# Antibody substitutions against the Sm domain of enhancer of mRNA-decapping protein 3

The target is the Sm domain of enhancer of mRNA-decapping protein 3 from Danio rerio: MALDWVGNLVSIHCGPTLGVYQGEISSVDQTSQTISLRNPFHNGVKCTVPEVTFSAMDIKDLKILEIS

The starting antibody Fv, numbered sequentially along each chain: VH: EVTLKESGPALVKPTQTLTLTCTFSGFSLSEPLNGVGWIRQPPGKALEWLANILWNDIKAYNPSLKNRLTISKDTSKNQVVLTMTNMDPVDTATYYCARIHLLRPQVWGQGTMVTVSS VL: DIQMTQSPSSLSASVGDRVTITCLASEDVYNLLAWYQQKPGKAPKLLIYAADTLESGVPSRFSGSGSGTDYTLTISSLQPEDFATYYCQQYQSIRWTFGGGTKVEIK

Modelled complex:
Amino acid sequence: MALDWVGNLVSIHCGPTLGVYQGEISSVDQTSQTISLRNPFHNGVKCTVPEVTFSAMDIKDLKILEIS
Amino acid sequence: EVTLKESGPALVKPTQTLTLTCTFSGFSLSEPLNGVGWIRQPPGKALEWLANILWNDIKAYNPSLKNRLTISKDTSKNQVVLTMTNMDPVDTATYYCARIHLLRPQVWGQGTMVTVSS
Amino acid sequence: DIQMTQSPSSLSASVGDRVTITCLASEDVYNLLAWYQQKPGKAPKLLIYAADTLESGVPSRFSGSGSGTDYTLTISSLQPEDFATYYCQQYQSIRWTFGGGTKVEIK
């Protein structure tokens, strides 16, 4: 199993208040310590914005999703 | 300040199992996006990645060595352990552990030399 | 797995020369690429991460460039202390791979 980051579908867990996002990692910014997702879903509902950016500090868990 | 230190035997005999411990401070494997990786370098040769373990227990191994490697963590002790079975003289190398933060090795230990000989 | 092909394997240059080292990845690594300097008997020292971002304390004569599969480390004016072996490393995958190294000798 390849564990590649950018270009792969992931689930990002931000805790009970912010919930769960799913999308494709579009970038990782090492300077600002952020991860961005394109075409994001939030708690199963498609987001109206094309991209969401997360601070590493807000991420509680990250799972790589296999398309099946 | 983040520090890591490798410990284990300096000398092992062929066929023995090598156990290396990485003891670290300044971060915890209970914290998301943290992890520990192991890299080795035979004398005069290139760097070779061995294994990674992440805070959420995702593990990855060098496929050319995966039948010989096992990585585990003890979050409460701030330790990661690597075992490598069936050691051979070609496995003589300096072994490093490194903190993974946001996908990459951020801070490296000083390394420990392991010699495999009769 | 992602293979990293580094070239040249060695080079000799004079102080003041511009030196270029290249890494070719077998697939896109999305600028998740680092460059290290290693002197004999020492652990590798990070020079550049994210393909083009200088690590703190690294002299400005070092620079990184590239995208996709092709990446370059440049030393704009070689100094005597730059005698070392240089490695690239991709971290797009959790299964890291390093280039084979480039030994830089100064005359």
């Amino acid at each position: 199993m390849a564990l590649d980051w950018v270009g792969n579908l992931v689930s990002i867990h931000c805790g009970p208040t912010l919930g769960v996002y799913q999308g494709e990692i579009s970038s990782v910014d090492q300077t600002s310590q952020t991860i961005s997702l394109r075409n994001p879903f939030h708690n199963g509902v498609k987001c109206t914005v094309p991209e969401v950016t997360f601070s590493a500090m807000d991420i509680k868990d990250l799972k790589i999703l296999e398309i099946s | 300040e983040v520090t890591l230190k490798e410990s284990g035997p300096a000398l092992v005999k062929p066929t023995q199992t090598l156990t290396l411990t990485c003891t670290f401070s300044g971060f915890s494997l209970s914290e998301p996006l943290n992890g520990v990786g192991w890299i080795r370098q035979p004398p005069g040769k290139a760097l070779e990645w061995l294994a990674n373990i992440l805070w959420n227990d995702i593990k990855a191994y060098n496929p050319s060595l995966k039948n010989r490697l096992t990585i585990s963590k003890d979050t409460s002790k701030n330790q990661v352990v690597l075992t490598m079975t069936n050691m051979d003289p070609v496995d003589t190398a300096t072994y490093y552990c490194a903190r993974i933060h946001l996908l990459r090795p951020q801070v490296w230990g000083q390394g420990t030399m392991v010699t495999v000989s009769s | 797995d992602i293979q990293m092909t580094q070239s040249p394997s060695s080079l000799s240059a004079s102080v003041g020369d511009r030196v270029t080292i290249t890494c070719l990845a077998s697939e896109d690594v999305y600028n998740l690429l680092a460059w290290y300097q290693q002197k004999p008997g020492k652990a590798p020292k990070l020079l550049i991460y994210a393909a083009d971002t200088l690590e703190s304390g690294v002299p400005s004569r070092f620079s990184g460039s590239g995208s996709g599969t092709d990446y370059t480390l440049t030393i704009s004016s070689l100094q005597p202390e730059d005698f070392a072996t240089y490695y690239c490393q991709q971290y797009q995958s959790i299964r890291w791979t390093f280039g084979g190294g480039t030994k830089v000798e100064i005359k």

All structures and binding effects here are computed, not measured.

## Step 1

For VH N56R + VH L102V, which way does predicted binding move?

Downward, so the starting design remains the parent sequence. VH Asn56 hydrogen-bonds to the backbone of target Leu62, and VH Leu102 rests against target Val28, Gln30, Gln33 and Ile35. Arginine may be too long for that bond, or valine too short for that patch, but the variant cannot be placed reliably.

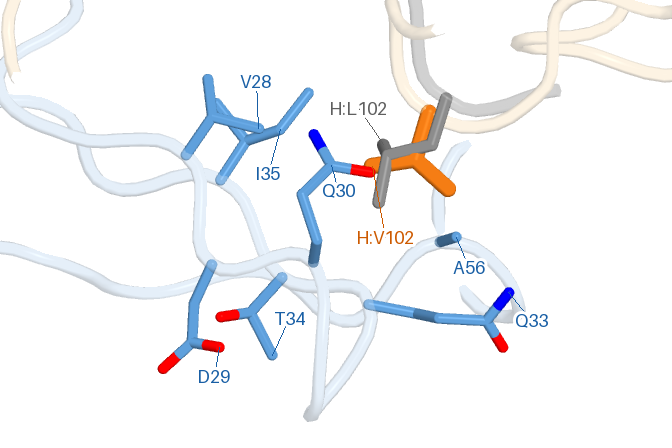
VH L102V with target Val28, Gln30, Gln33 and Ile35, showing the old side chain in gray, the new in orange and target residues in blue. Dashes in these pictures mark polar contacts in a single prediction; some don't hold up in repeat predictions, and the text doesn't count them.

## Step 2

Might VH K59E + VL Q92M be expected to bind more poorly?

Yes, poorer binding is expected, and neither substitution is kept. VH Lys59 only grazes target Leu3, whereas VL Gln92 hydrogen-bonds to the backbone of target Trp5 and Val6. The new arrangement is uncertain, but losing glutamine's polar amide is one plausible cost.

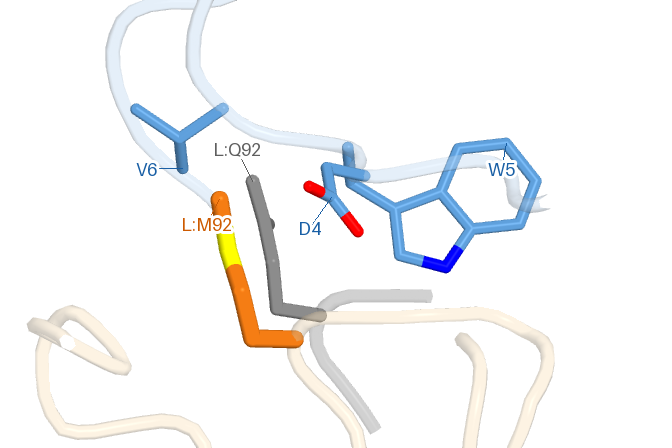
VL Q92M with target Asp4, Trp5 and Val6.

## Step 3

Does VL W96F improve complementarity with the target?

No, predicted binding is essentially unchanged, and the parent sequence stays. Neither aromatic side chain holds a lasting target contact. A hydrogen bond appears between VL Tyr91 and target Gln30, without evident benefit.

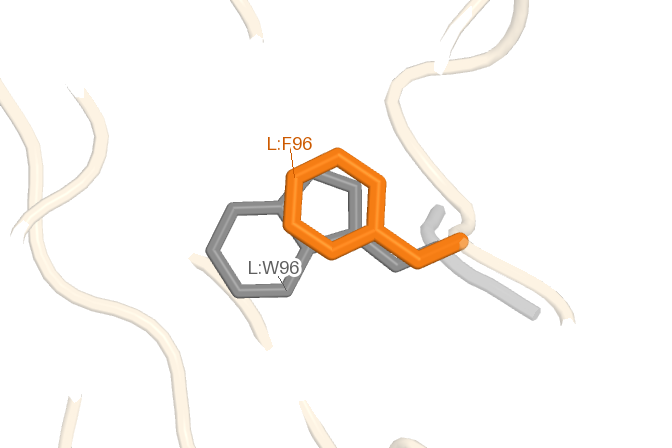
VL W96F, with no target residue near enough to draw.

## Step 4

In which direction does VH P32F + VL Q92L shift predicted binding?

Sharply downward, and the pair is dropped. VH Pro32 lies against target Ile59 and Lys60, where phenylalanine could crowd the interface or reshape the loop. Leucine at VL 92 cannot form side-chain hydrogen bonds. Either change could matter, and the modelled complex is too uncertain to say which.

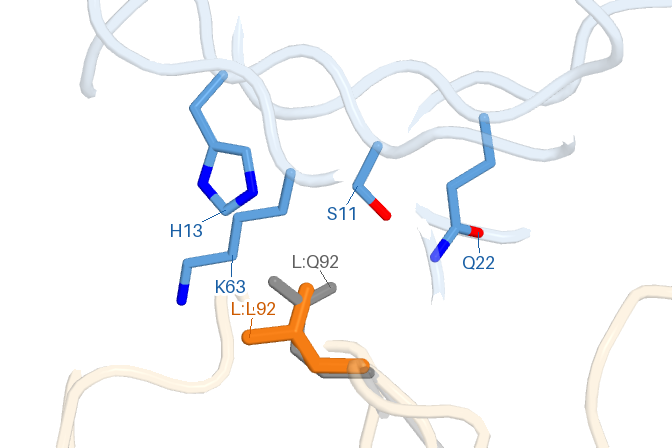
VL Q92L, with the old binder overlaid on the new pose, beside target Ser11, His13, Gln22 and Lys63.

## Step 5

Might VH L33M + VL Y30V bind the target more poorly?

Yes, weaker binding is predicted, so the parent sequence stands. VH Leu33 meets target Ala56 and Ile59, while VL Tyr30 covers target Val6. Flexible methionine and smaller valine may cover these nonpolar spots less well, though no dependable structure emerges.

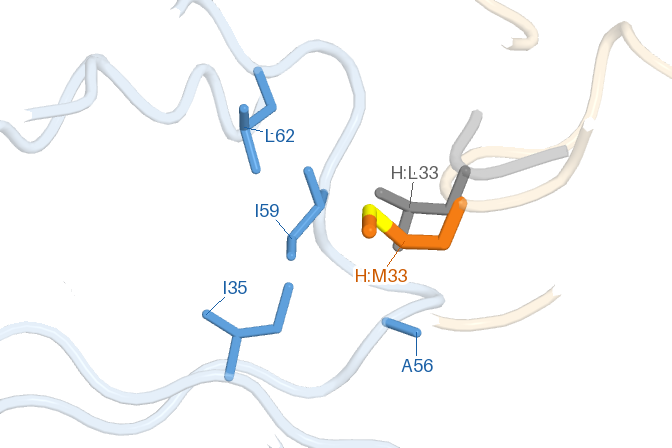
VH L33M with target Ile35, Ala56, Ile59 and Leu62.

## Step 6

Does VH K59V + VH L103V improve the fit to the target?

Yes, predicted binding improves, and this becomes the parent sequence. VH Val103 keeps leucine's hydrophobic contacts with target Trp5 and Val28, while VH 59 loses its faint touch on target Leu3. Target Gln30 gains a hydrogen bond with VL Tyr91 and loses one with the VH Leu102 backbone. This exchange does not clearly explain the gain.

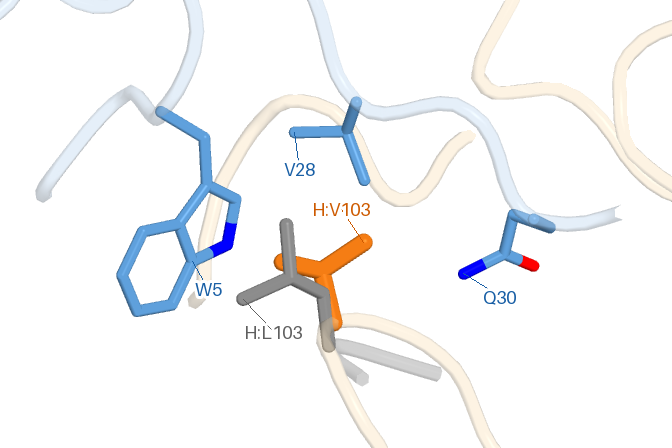
VH L103V with target Trp5, Val28 and Gln30.

## Step 7

For VH V103L + VL V29I + VL W96L, which way does predicted binding go?

Steeply downward, and none is kept. The new contacts cannot be assigned with confidence, but leucine at VH 103 already fits target Trp5 and Val28 in the starting design. VL Val29 and Trp96 have no steady hold on the target, so replacing them may disturb the antibody's own loop packing.

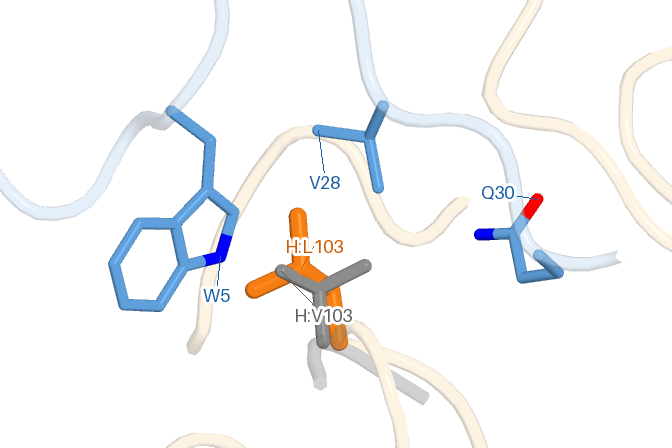
VH V103L with target Trp5, Val28 and Gln30.

## Step 8

Might VH V103L + VL I94L be expected to bind less well?

No; predicted binding is similar, and the parent sequence stays. VH 103 still touches target Trp5 and Val28. VL Leu94 preserves the backbone hydrogen bond with target Leu3 but shifts its packing from that residue to Trp5. Hydrogen bonds gained and lost elsewhere may roughly balance.

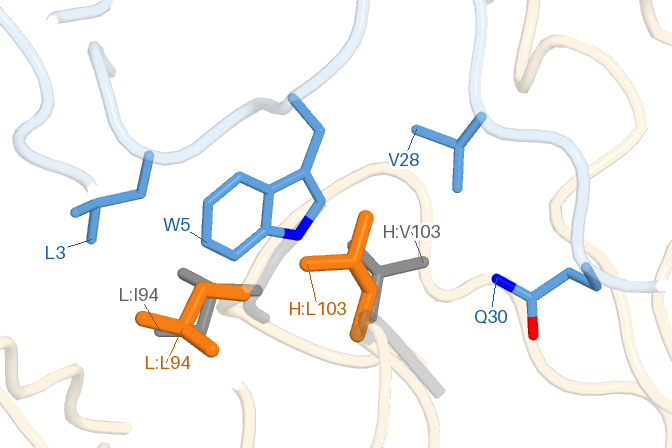
VH V103L + VL I94L with target Leu3, Trp5, Val28 and Gln30.

## Step 9

Does VH L33Y + VH V103L + VL Q92N improve complementarity?

No, predicted binding worsens greatly, and all three are discarded. Tyrosine adds bulk where VH Leu33 meets target Ala56, and asparagine shortens the side chain beside target Asp4 and Val6. Leucine at VH 103 is tolerated in other variants, which points toward the other substitutions, but there is no trustworthy pose to check.

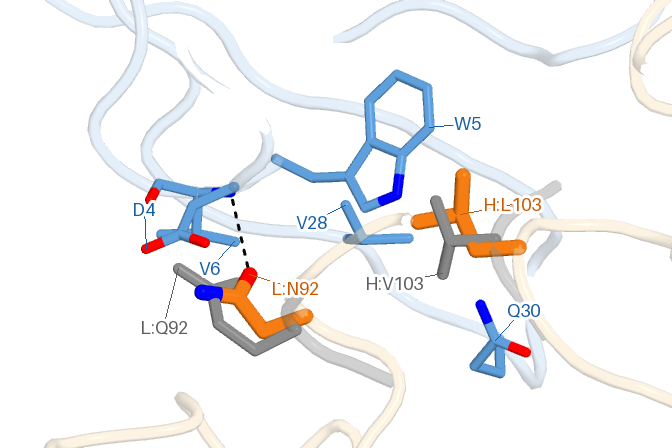
VL Q92N + VH V103L with target Asp4, Trp5, Val6, Val28 and Gln30.

## Step 10

For VL Q92N alone, which way does predicted binding move?

Neither way appreciably, so glutamine stays. Asparagine gives up packing against target Asp4 and Val6 but retains the hydrogen bonds to the backbone of Trp5 and Val6. The amide seems to matter more than its reach. This also makes VH L33Y the likelier problem in step 9.

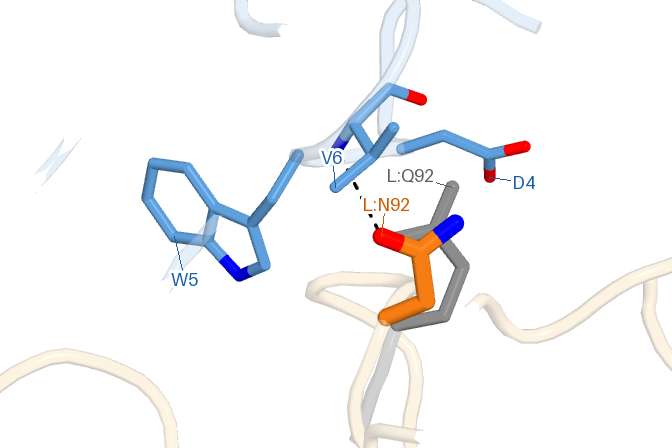
VL Q92N with target Asp4, Trp5 and Val6.

## Step 11

Might VL R95Q be expected to bind more poorly?

No; computed binding is about the same, and the substitution is not adopted. Arginine only brushes target Met1, while glutamine settles against target Leu3. Packing grows elsewhere, but VL Tyr91 loses its hydrogen bond to target Gln30. The positive charge appears dispensable.

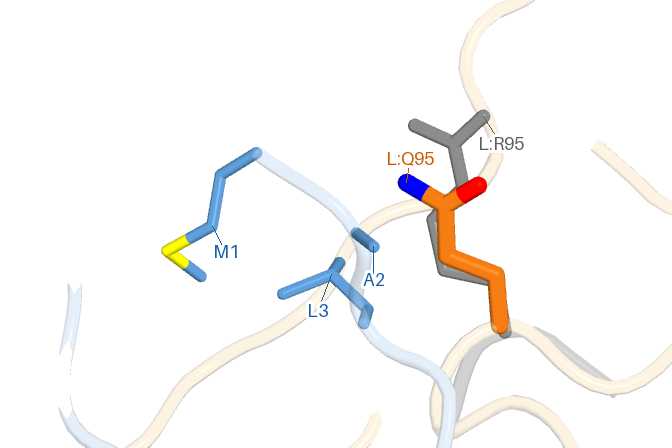
VL R95Q with target Met1, Ala2 and Leu3.

## Step 12

Does VH I100F + VL I94L improve complementarity at the interface?

Yes, modelled binding improves, and both enter the parent sequence. VL Leu94 keeps its backbone hydrogen bond and now spans the hydrophobic target residues Leu3 and Trp5. VH Phe100, like isoleucine, makes no stable target contact in this model. New hydrogen bonds join VH Asn56 to target Asp61 and VL Ser93 to target Asp4. Since VL I94L brings no gain with a different partner in step 8, phenylalanine may help by bracing the loops, but it is never tested alone.

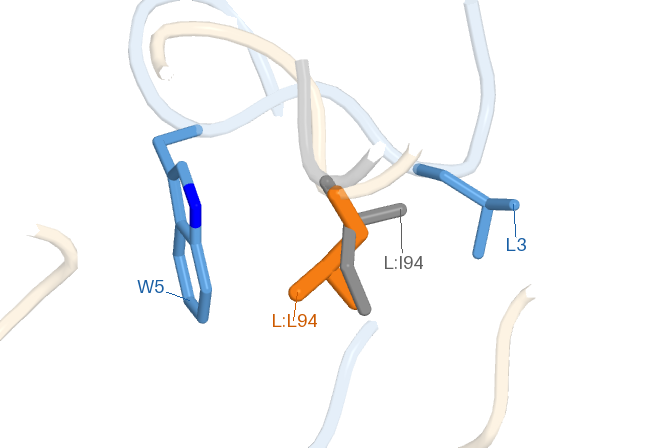
VL I94L with target Leu3 and Trp5.

## Step 13

In which direction does VH V103L + VH R104L + VL W96F take predicted binding?

Far downward, leaving the parent sequence in place. VH Arg104 lies along target Gln30, a polar neighbour that may suit leucine poorly. The other substitutions are tolerated in earlier backgrounds, though they could behave differently together. The variant's placement is unresolved.

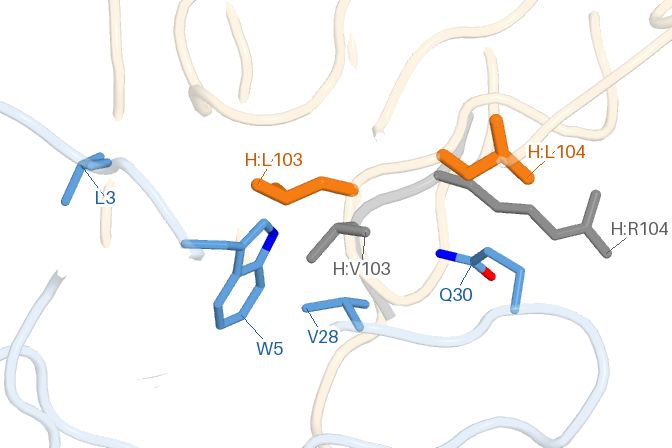
VH V103L + VH R104L with target Leu3, Trp5, Val28 and Gln30.

## Step 14

Might VH E31T + VH V59K + VH V103L bind more poorly?

No; it is predicted to bind better and becomes the parent sequence, undoing step 6. VH Leu103 reaches target Trp5 and Val28, where valine in this background reaches only Trp5. VH 59 still just skims target Leu3, and VH 31 has no persistent contact before or after. Fuller hydrophobic coverage may help, as may a more positive antibody near target Asp4 and Asp61.

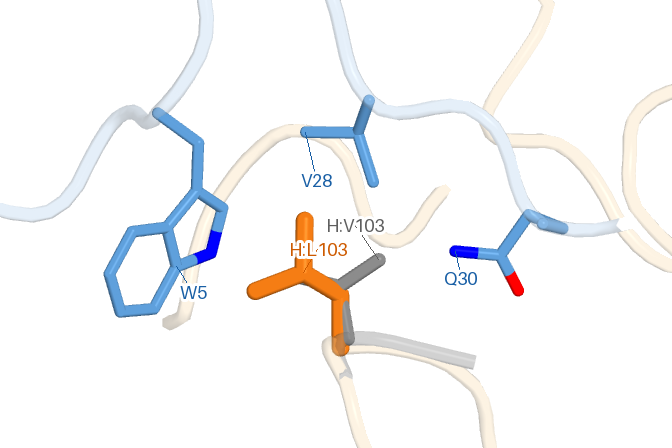
VH V103L with target Trp5, Val28 and Gln30.

## Step 15

Does VH I58Y + VH R104H + VL L94Y improve the fit?

No, predicted binding is much worse, and none is carried forward. VH Ile58 lightly touches target Leu3 and Leu62, VH Arg104 meets target Gln30, and VL Leu94 nestles against target Leu3 and Trp5. Rigid rings may fit these places badly, although the model is too uncertain to single one out.

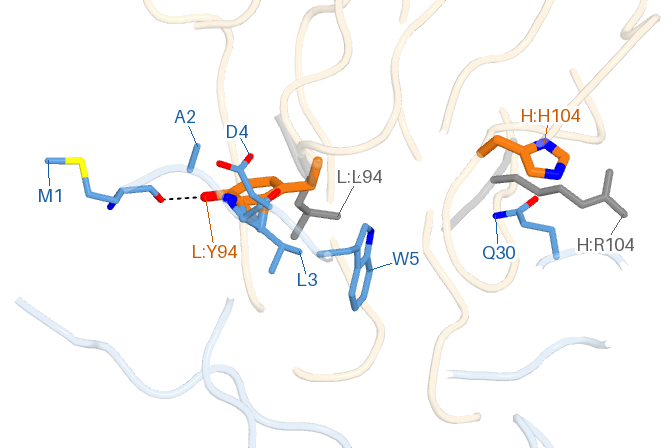
VL L94Y + VH R104H with target Met1 through Trp5 and Gln30.

## Step 16

For VH R104S, which way does predicted binding move?

It holds roughly level, and arginine stays. Serine replaces packing against target Gln30 with a backbone hydrogen bond to it, and also bonds to target Gln33. Neither length nor charge seems essential here if a small polar residue can engage these amides.

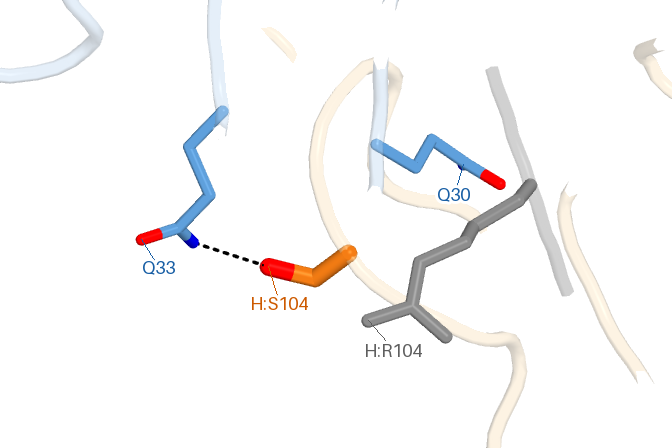
VH R104S, with the old binder overlaid on the new pose, beside target Gln30 and Gln33.

## Step 17

Might VL Y91T be expected to bind more poorly?

No; better binding is expected, and threonine joins the parent sequence. Tyrosine only grazes target Trp5 and Gln30, and threonine only Trp5. The larger changes are in VH: Pro32 moves from target Ile59 to Asp61, Leu33 trades target Ala56 for Leu62, and Trp55 turns its contact with target Asp61 into a hydrogen bond. Removing a bulky ring may let the antibody settle differently.

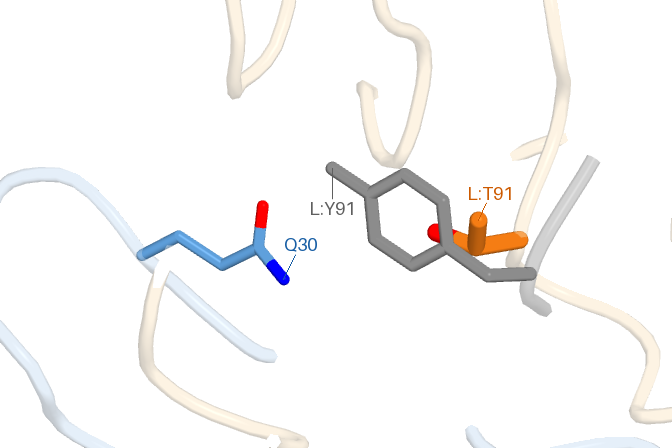
VL Y91T with target Gln30.

## What does this target want from a binder?

The best design comes from step 17 and is predicted to bind far better than the start. It carries VH E31T + VH I100F + VL Y91T + VL I94L: VH: EVTLKESGPALVKPTQTLTLTCTFSGFSLSTPLNGVGWIRQPPGKALEWLANILWNDIKAYNPSLKNRLTISKDTSKNQVVLTMTNMDPVDTATYYCARFHLLRPQVWGQGTMVTVSS VL: DIQMTQSPSSLSASVGDRVTITCLASEDVYNLLAWYQQKPGKAPKLLIYAADTLESGVPSRFSGSGSGTDYTLTISSLQPEDFATYYCQQTQSLRWTFGGGTKVEIK

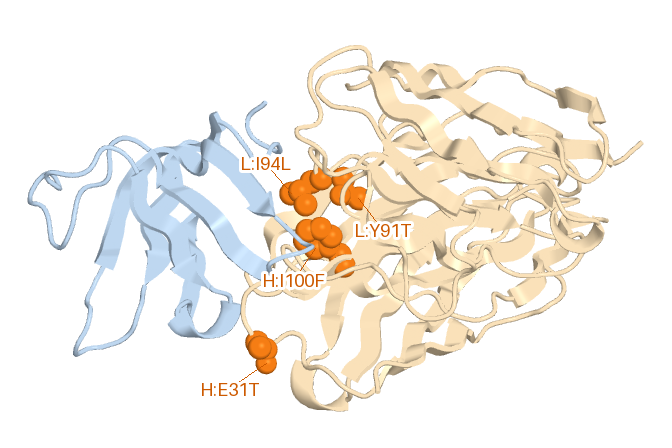
The final complex, with the target in pale blue, the binder in pale orange and side chains that differ from the start as orange spheres.

The predictions favor a hydrophobic centre around target Trp5 and Val28. In the final model, VH Leu54, Trp55, Phe100 and Leu102 all meet target Trp5, while VH Leu102 and VL Leu32 cover target Val28. VH Leu103 now lies against target Gln33, Thr34 and Ala56. Both leucine and valine appear at VH 103 in improved designs.

Along the target's N-terminal segment, they favor backbone hydrogen bonds from VL 92 and 94, with an amide side chain at 92 and a branched aliphatic one at 94. VH Pro32 and Leu33 suit the stretch from target Ile59 to Leu62, and arginine or serine at VH 104 suits target Gln30 and Gln33. Threonine is favored over tyrosine at VL 91, the only gain traced to a single substitution.

The predictions discourage nonpolar residues at VL 92 or VH 104, shortening VH Leu102 or VL Tyr30, and aromatic rings at VH 32, VH 33 or VL 94. These cautions are tentative, because each comes from substitutions made in combination.